# Minibinder variants against a PH domain-containing protein

The target is a PH domain-containing protein from Neognathae, possibly a single domain of it.

Target sequence: MEKKTILEELLLKKSQQKKKISPINYKKRLFVLTKANLSYYEYDKGKKGSKRGSIEIEKIRCVETVNLEESTPPARQYPFQIVYKGGLLYVYATSEESRERWLAALHKGNTIPLCTKIFK

Starting binder sequence: PSEEMRDFAEDIVDAHKDKGGDKDYLARFLLKAMSTISKVERENPNPPEAERQENEAKRSMINSALSEVKKSPSAEEIERFLSDMRRAL

All structures and binding effects here are computed predictions, and none is measured experimentally.

1. R6L replaces an arginine in binder helix 1, whose partners are unknown because the starting design cannot be placed reliably on the target. If R6L is introduced, binding is predicted to improve. Leu6 grazes target Arg52, so the gain may come from putting a modest nonpolar side chain in place of a repelling positive charge. This candidate becomes the incumbent.

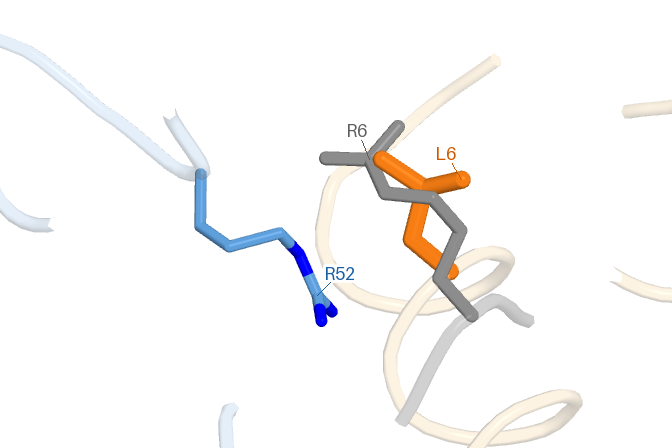
R6L beside target Arg52, with the old side chain gray, the new one orange and the target blue. Each close-up shows one of several predicted models, with close polar atoms joined by dashes; the discussion ignores those that don't recur across predictions.

2. I37L changes a helix 2 residue that rests against target Ile21. One would expect this candidate to bind about as tightly as the incumbent. Leu37 keeps the contact, suggesting that either branching pattern serves. The binder retains Ile37.

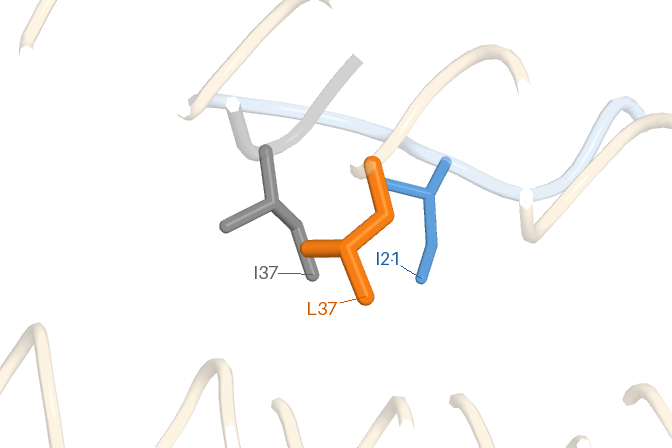
I37L with target Ile21.

3. K19N replaces a helix 1 lysine that has no persistent target contact. Once it is made, the predicted interaction is undermined. The binder's placement becomes uncertain, which the contacts do not explain, and the mutation is dropped.

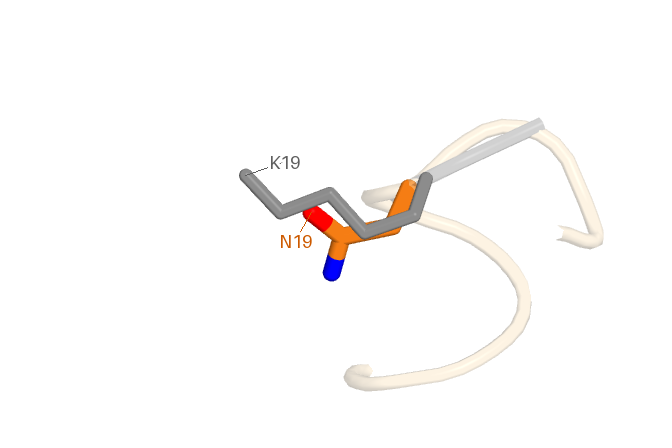
K19N, with no target residue near enough to draw.

4. L6D puts an acid where binder Leu6 brushes target Arg52. It appears to impair predicted binding. No dependable bound arrangement emerges, so an opposite charge seems a poor substitute for leucine's nonpolar surface. Leu6 stays.

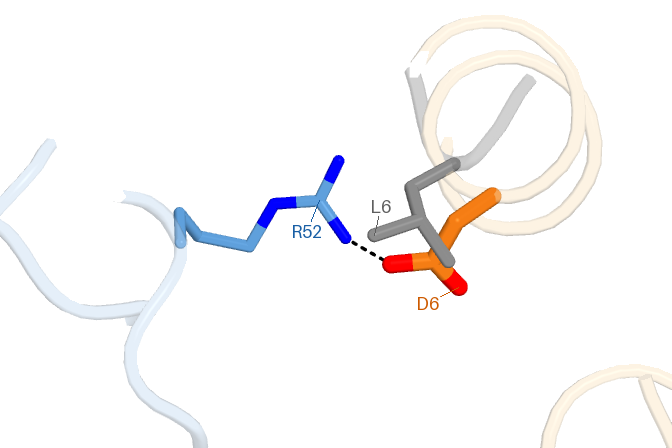
L6D with target Arg52.

5. E10D shortens a helix 1 glutamate that lies against target Lys27 and forms salt bridges with it, Arg29 and Arg52. If it is introduced, binding is predicted to weaken greatly. The binder no longer docks reliably, probably because aspartate carries the charge but lacks the reach to engage this basic cluster. Glu10 stays.

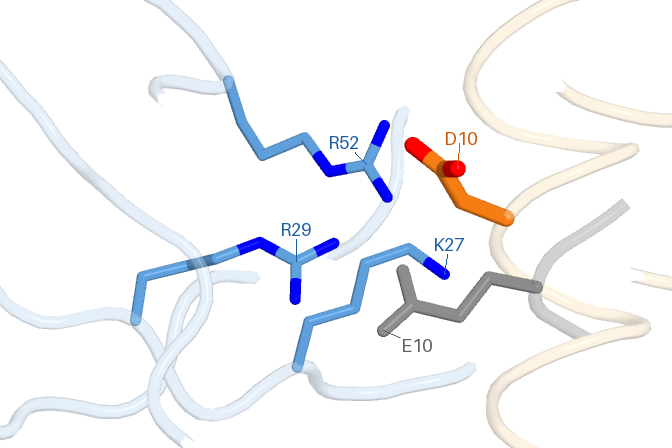
E10D with target Lys27, Arg29 and Arg52.

6. K58L changes a helix 3 lysine that leans on target Ile21. One would expect this candidate to bind much more tightly than the incumbent. Leu58 also meets Ile21, plausibly offering a better hydrophobic partner while removing positive charge near a lysine-rich loop. Binder Glu3 switches from target Lys13 to Arg52, binder Glu4 moves from target Gln17 to Lys19, and binder Ile37 leaves Ile21. The new incumbent carries R6L and K58L.

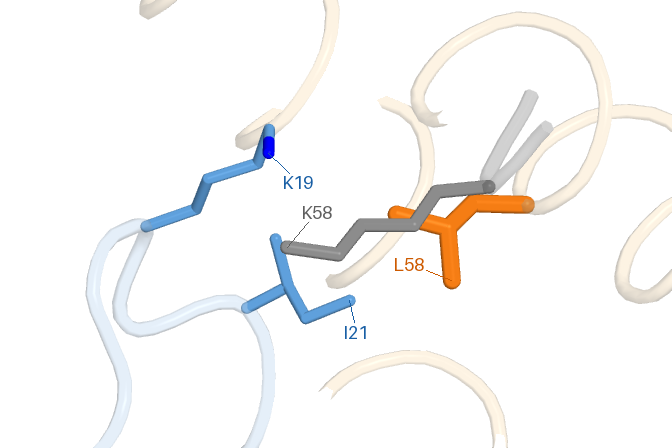
K58L with target Lys19 and Ile21.

7. R86K alters the helix 4 residue that forms a salt bridge with target Glu42. Once it is made, the predicted interaction is essentially preserved. Lys86 makes the same bridge, suggesting that positive charge matters more than the group carrying it. The incumbent keeps Arg86.

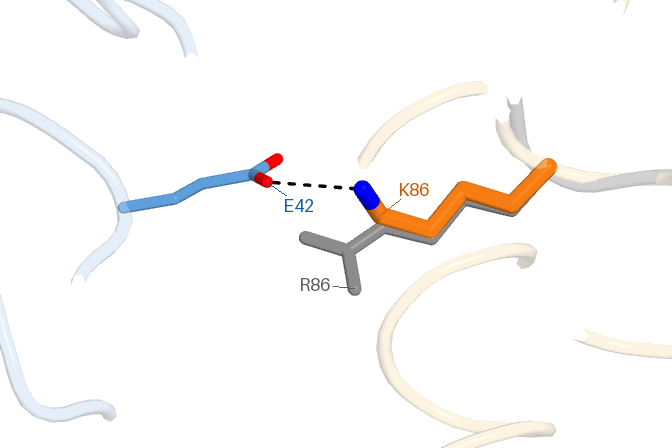
R86K with target Glu42.

8. N55D charges a helix 3 residue that hydrogen-bonds to target Lys19. It appears to have little effect on predicted binding. Asp55 forms a salt bridge with that lysine, but binder Glu54 loses its own bridge and binder Glu4 its packing there. These changes may cancel, and Asn55 stays.

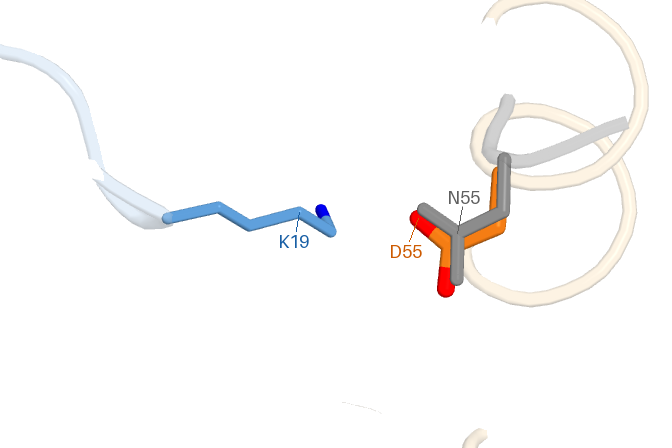
N55D with target Lys19.

9. E10G removes the side chain that bridges target Lys27, Arg29 and Arg52 while sitting near target Glu42. If it is introduced, binding is predicted to weaken sharply. Gly10 makes no lasting contact, and any relief of repulsion from Glu42 seems far too small to repay the lost bridges. Glycine may also loosen the helix. Glu10 is retained.

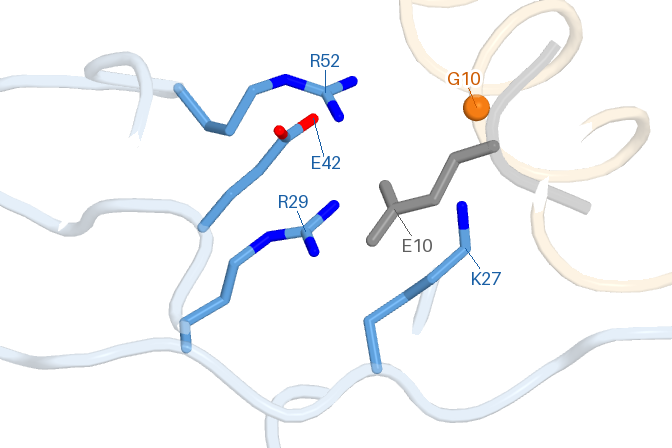
E10G with target Lys27, Arg29, Glu42 and Arg52.

10. L6Y enlarges binder Leu6, which now sits against target Arg52. One would expect this candidate to bind more weakly than the incumbent. Tyr6 still touches Arg52, but binder Glu3, Asp7 and Glu10 all lose their salt bridges to it, with Glu3 returning to target Lys13. The ring probably crowds the arginine away from its acidic partners. Leu6 stays.

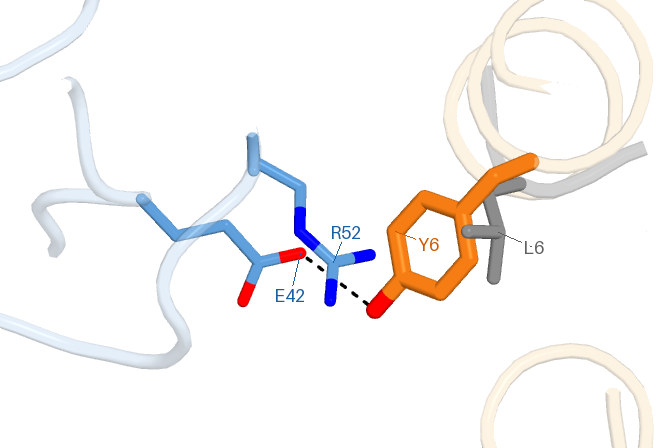
L6Y with target Glu42 and Arg52.

11. V13K replaces a helix 1 valine with no consistent target partner. Once it is made, the predicted interaction is strengthened. Binder Lys13 reaches target Asp44, and that salt bridge likely explains the gain. Binder Lys17 also ceases to sit near the like-charged target Lys45, while binder Glu10 settles against target Glu42. V13K joins R6L and K58L in the incumbent.

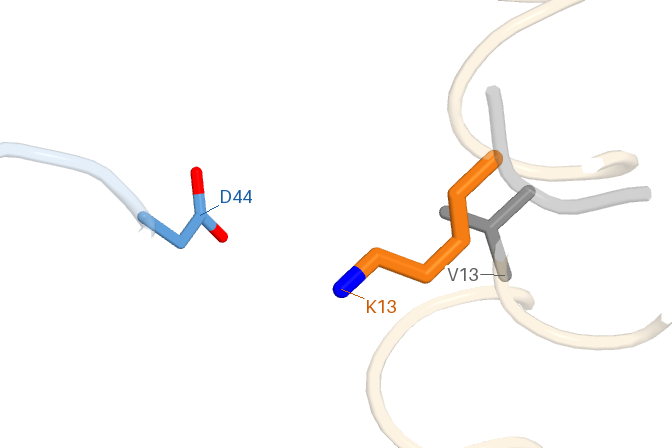
V13K with target Asp44.

12. F8I changes a helix 1 phenylalanine that covers target Ile21 and Ser22. It appears to impair modelled binding. Ile8 touches only Ile21, which now meets binder Ile37 instead of Leu58. The smaller side chain probably cannot span the loop as the ring does. Phe8 stays.

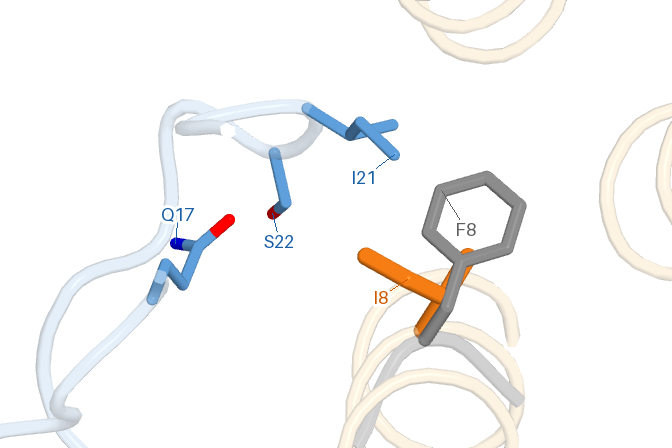
F8I with target Gln17, Ile21 and Ser22.

13. R86D reverses the binder charge paired with target Glu42. If it is introduced, binding is predicted to weaken substantially. Asp86 faces the like charge of Glu42 and pairs with target Arg52, which loses its contacts with binder Glu3 and Leu6. Repulsion and competition for the arginine plausibly outweigh the new bridge. Arg86 stays.

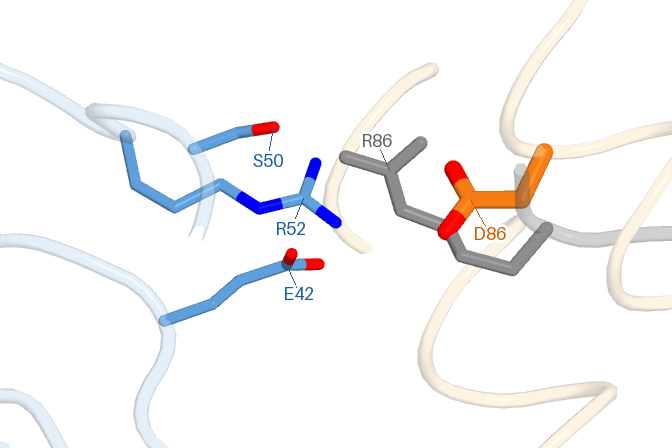
R86D with target Glu42, Ser50 and Arg52.

14. F29Y adds a hydroxyl to the helix 2 ring seated on target Pro23 and Ile24. One would expect far weaker binding than with the incumbent. Tyr29 only skims target Ser22 and Pro23, and binder Asp11 also loses contact with Ile24. This nonpolar patch seems to accommodate the hydroxyl poorly, and Phe29 stays.

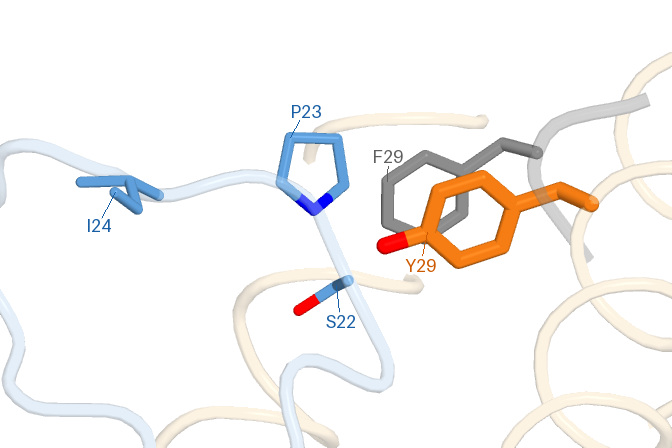
F29Y with target Ser22, Pro23 and Ile24.

15. E4Y replaces a helix 1 glutamate that lies along target Lys19 and hydrogen-bonds to its backbone. Once it is made, the predicted interaction is severely undermined. Tyr4 spreads over target Gln16, Lys18, Lys19 and Ile21, but the backbone bond disappears and binder Glu3 leaves target Arg52 for other partners. Broader contact apparently cannot replace a well-placed carboxylate. Glu4 stays.

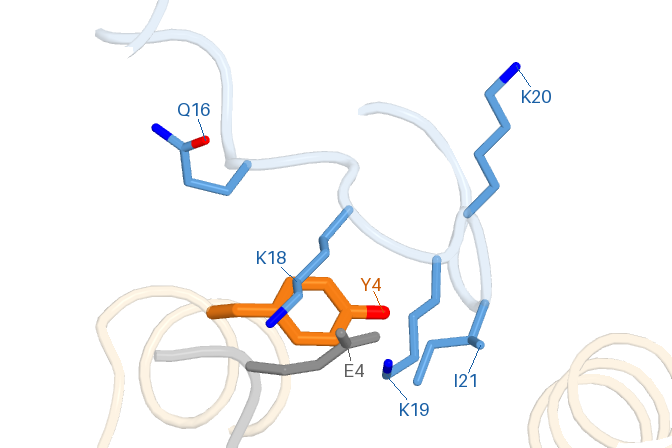
E4Y with target Gln16, Lys18, Lys19, Lys20 and Ile21.

16. D7Y replaces a helix 1 aspartate that bridges target Arg29 and Arg52 and meets target Lys27 through packing and a backbone hydrogen bond. It appears to impair predicted binding severely. The complex has no reliable arrangement, probably because a bulky neutral ring cannot satisfy the basic cluster. Asp7 stays.

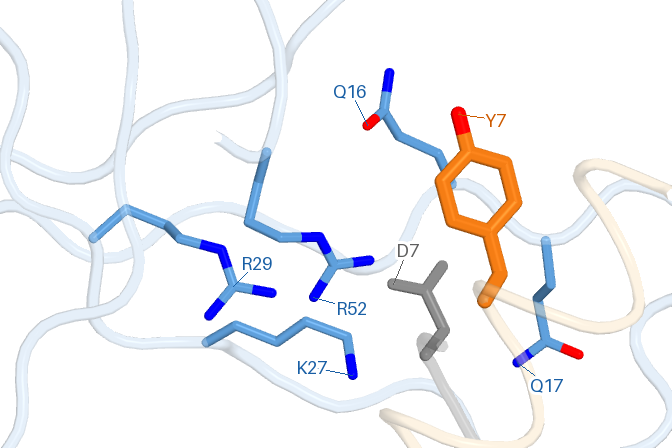
D7Y with target Gln16, Gln17, Lys27, Arg29 and Arg52.

17. E4D shortens the binder acid that holds the backbone of target Lys19. If it is introduced, binding is predicted to weaken. Asp4 hydrogen-bonds to the backbones of target Lys18 and Lys19, and its packing shifts to Lys18. These contacts do not clearly explain the loss, though the shorter reach may strain the fit. Glu4 is retained.

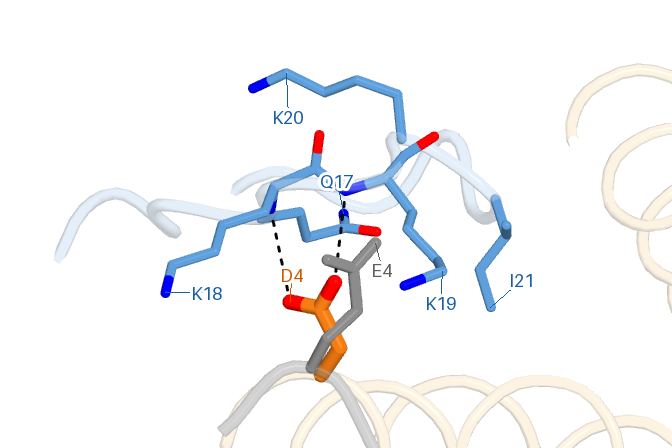
E4D with target Gln17, Lys18, Lys19, Lys20 and Ile21.

18. F29H puts a smaller, polar ring where binder Phe29 meets target Pro23 and Ile24. One would expect this candidate to bind much more weakly. His29 keeps only Pro23, while binder Phe8 loses target Ser22 and binder Glu79 its bridge to target Lys45. As with tyrosine, a more polar ring seems ill suited to this patch. Phe29 stays.

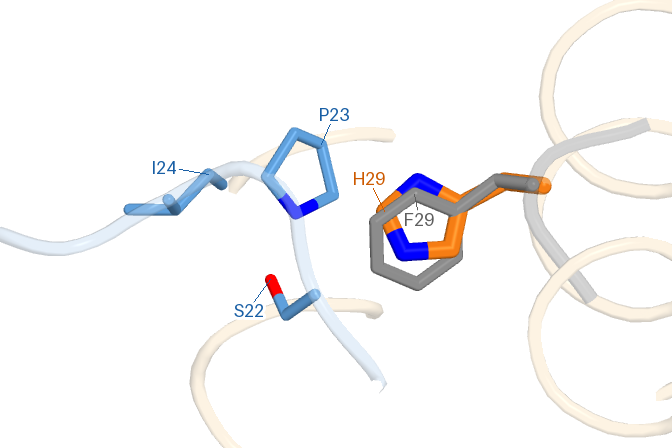
F29H with target Ser22, Pro23 and Ile24.

19. E54Y replaces a helix 3 glutamate that forms a salt bridge with target Lys19. Once it is made, the predicted interaction is greatly weakened. Tyr54 hardly reaches the lysine, and binder Asn55 loses its hydrogen bond there. Binder Glu51 takes over the bridge, apparently without making up for the original network. Glu54 stays.

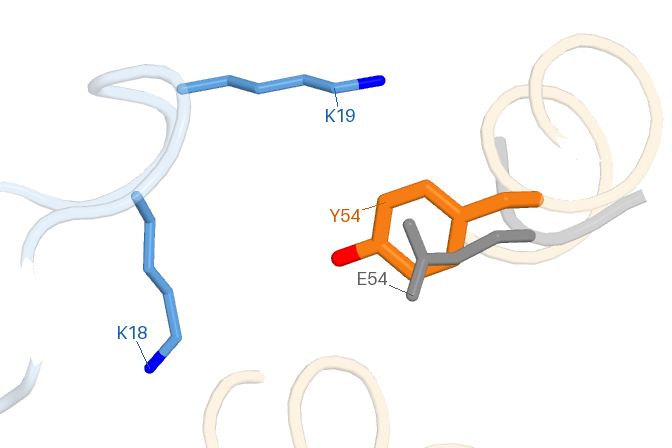
E54Y with target Lys18 and Lys19.

The best design overall is candidate 11, carrying R6L, K58L and V13K. It has a confidently modelled interface and is predicted to bind far better than the starting design.

Final binder sequence: PSEEMLDFAEDIKDAHKDKGGDKDYLARFLLKAMSTISKVERENPNPPEAERQENEALRSMINSALSEVKKSPSAEEIERFLSDMRRAL

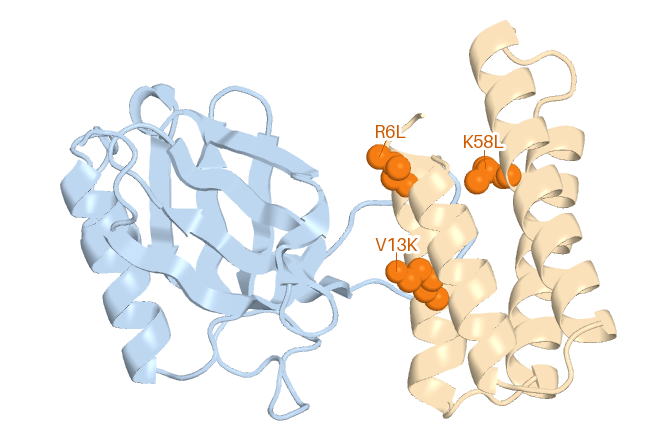
The final complex, with the target pale blue, the binder pale orange and side chains that differ from the start as orange spheres.

The predictions favor a binder that matches the charges on the target's strands. Binder Asp7 and Glu10 engage the basic cluster of target Lys27, Arg29 and Arg52, supported by binder Glu3 and Asp11, with a medium-sized nonpolar Leu6 beside Arg52. The neighboring target acids call for positive partners: lysine at binder position 13 for Asp44, and arginine or lysine at 86 for Glu42.

Along the target's loop, the predictions favor hydrophobic cover for Ile21 through Ile24, supplied by binder Phe8, Phe29 and Leu58. Target Lys19 is best surrounded by glutamates at binder positions 4 and 54, with asparagine or aspartate at 55.

They disfavor shortening binder Glu4 or Glu10, placing an acid at 6 or 86, shrinking Phe8, using a polar ring at 29, and putting tyrosine into the charged networks at 4, 6, 7 or 54. A new contact needs to be weighed against the existing ones it displaces.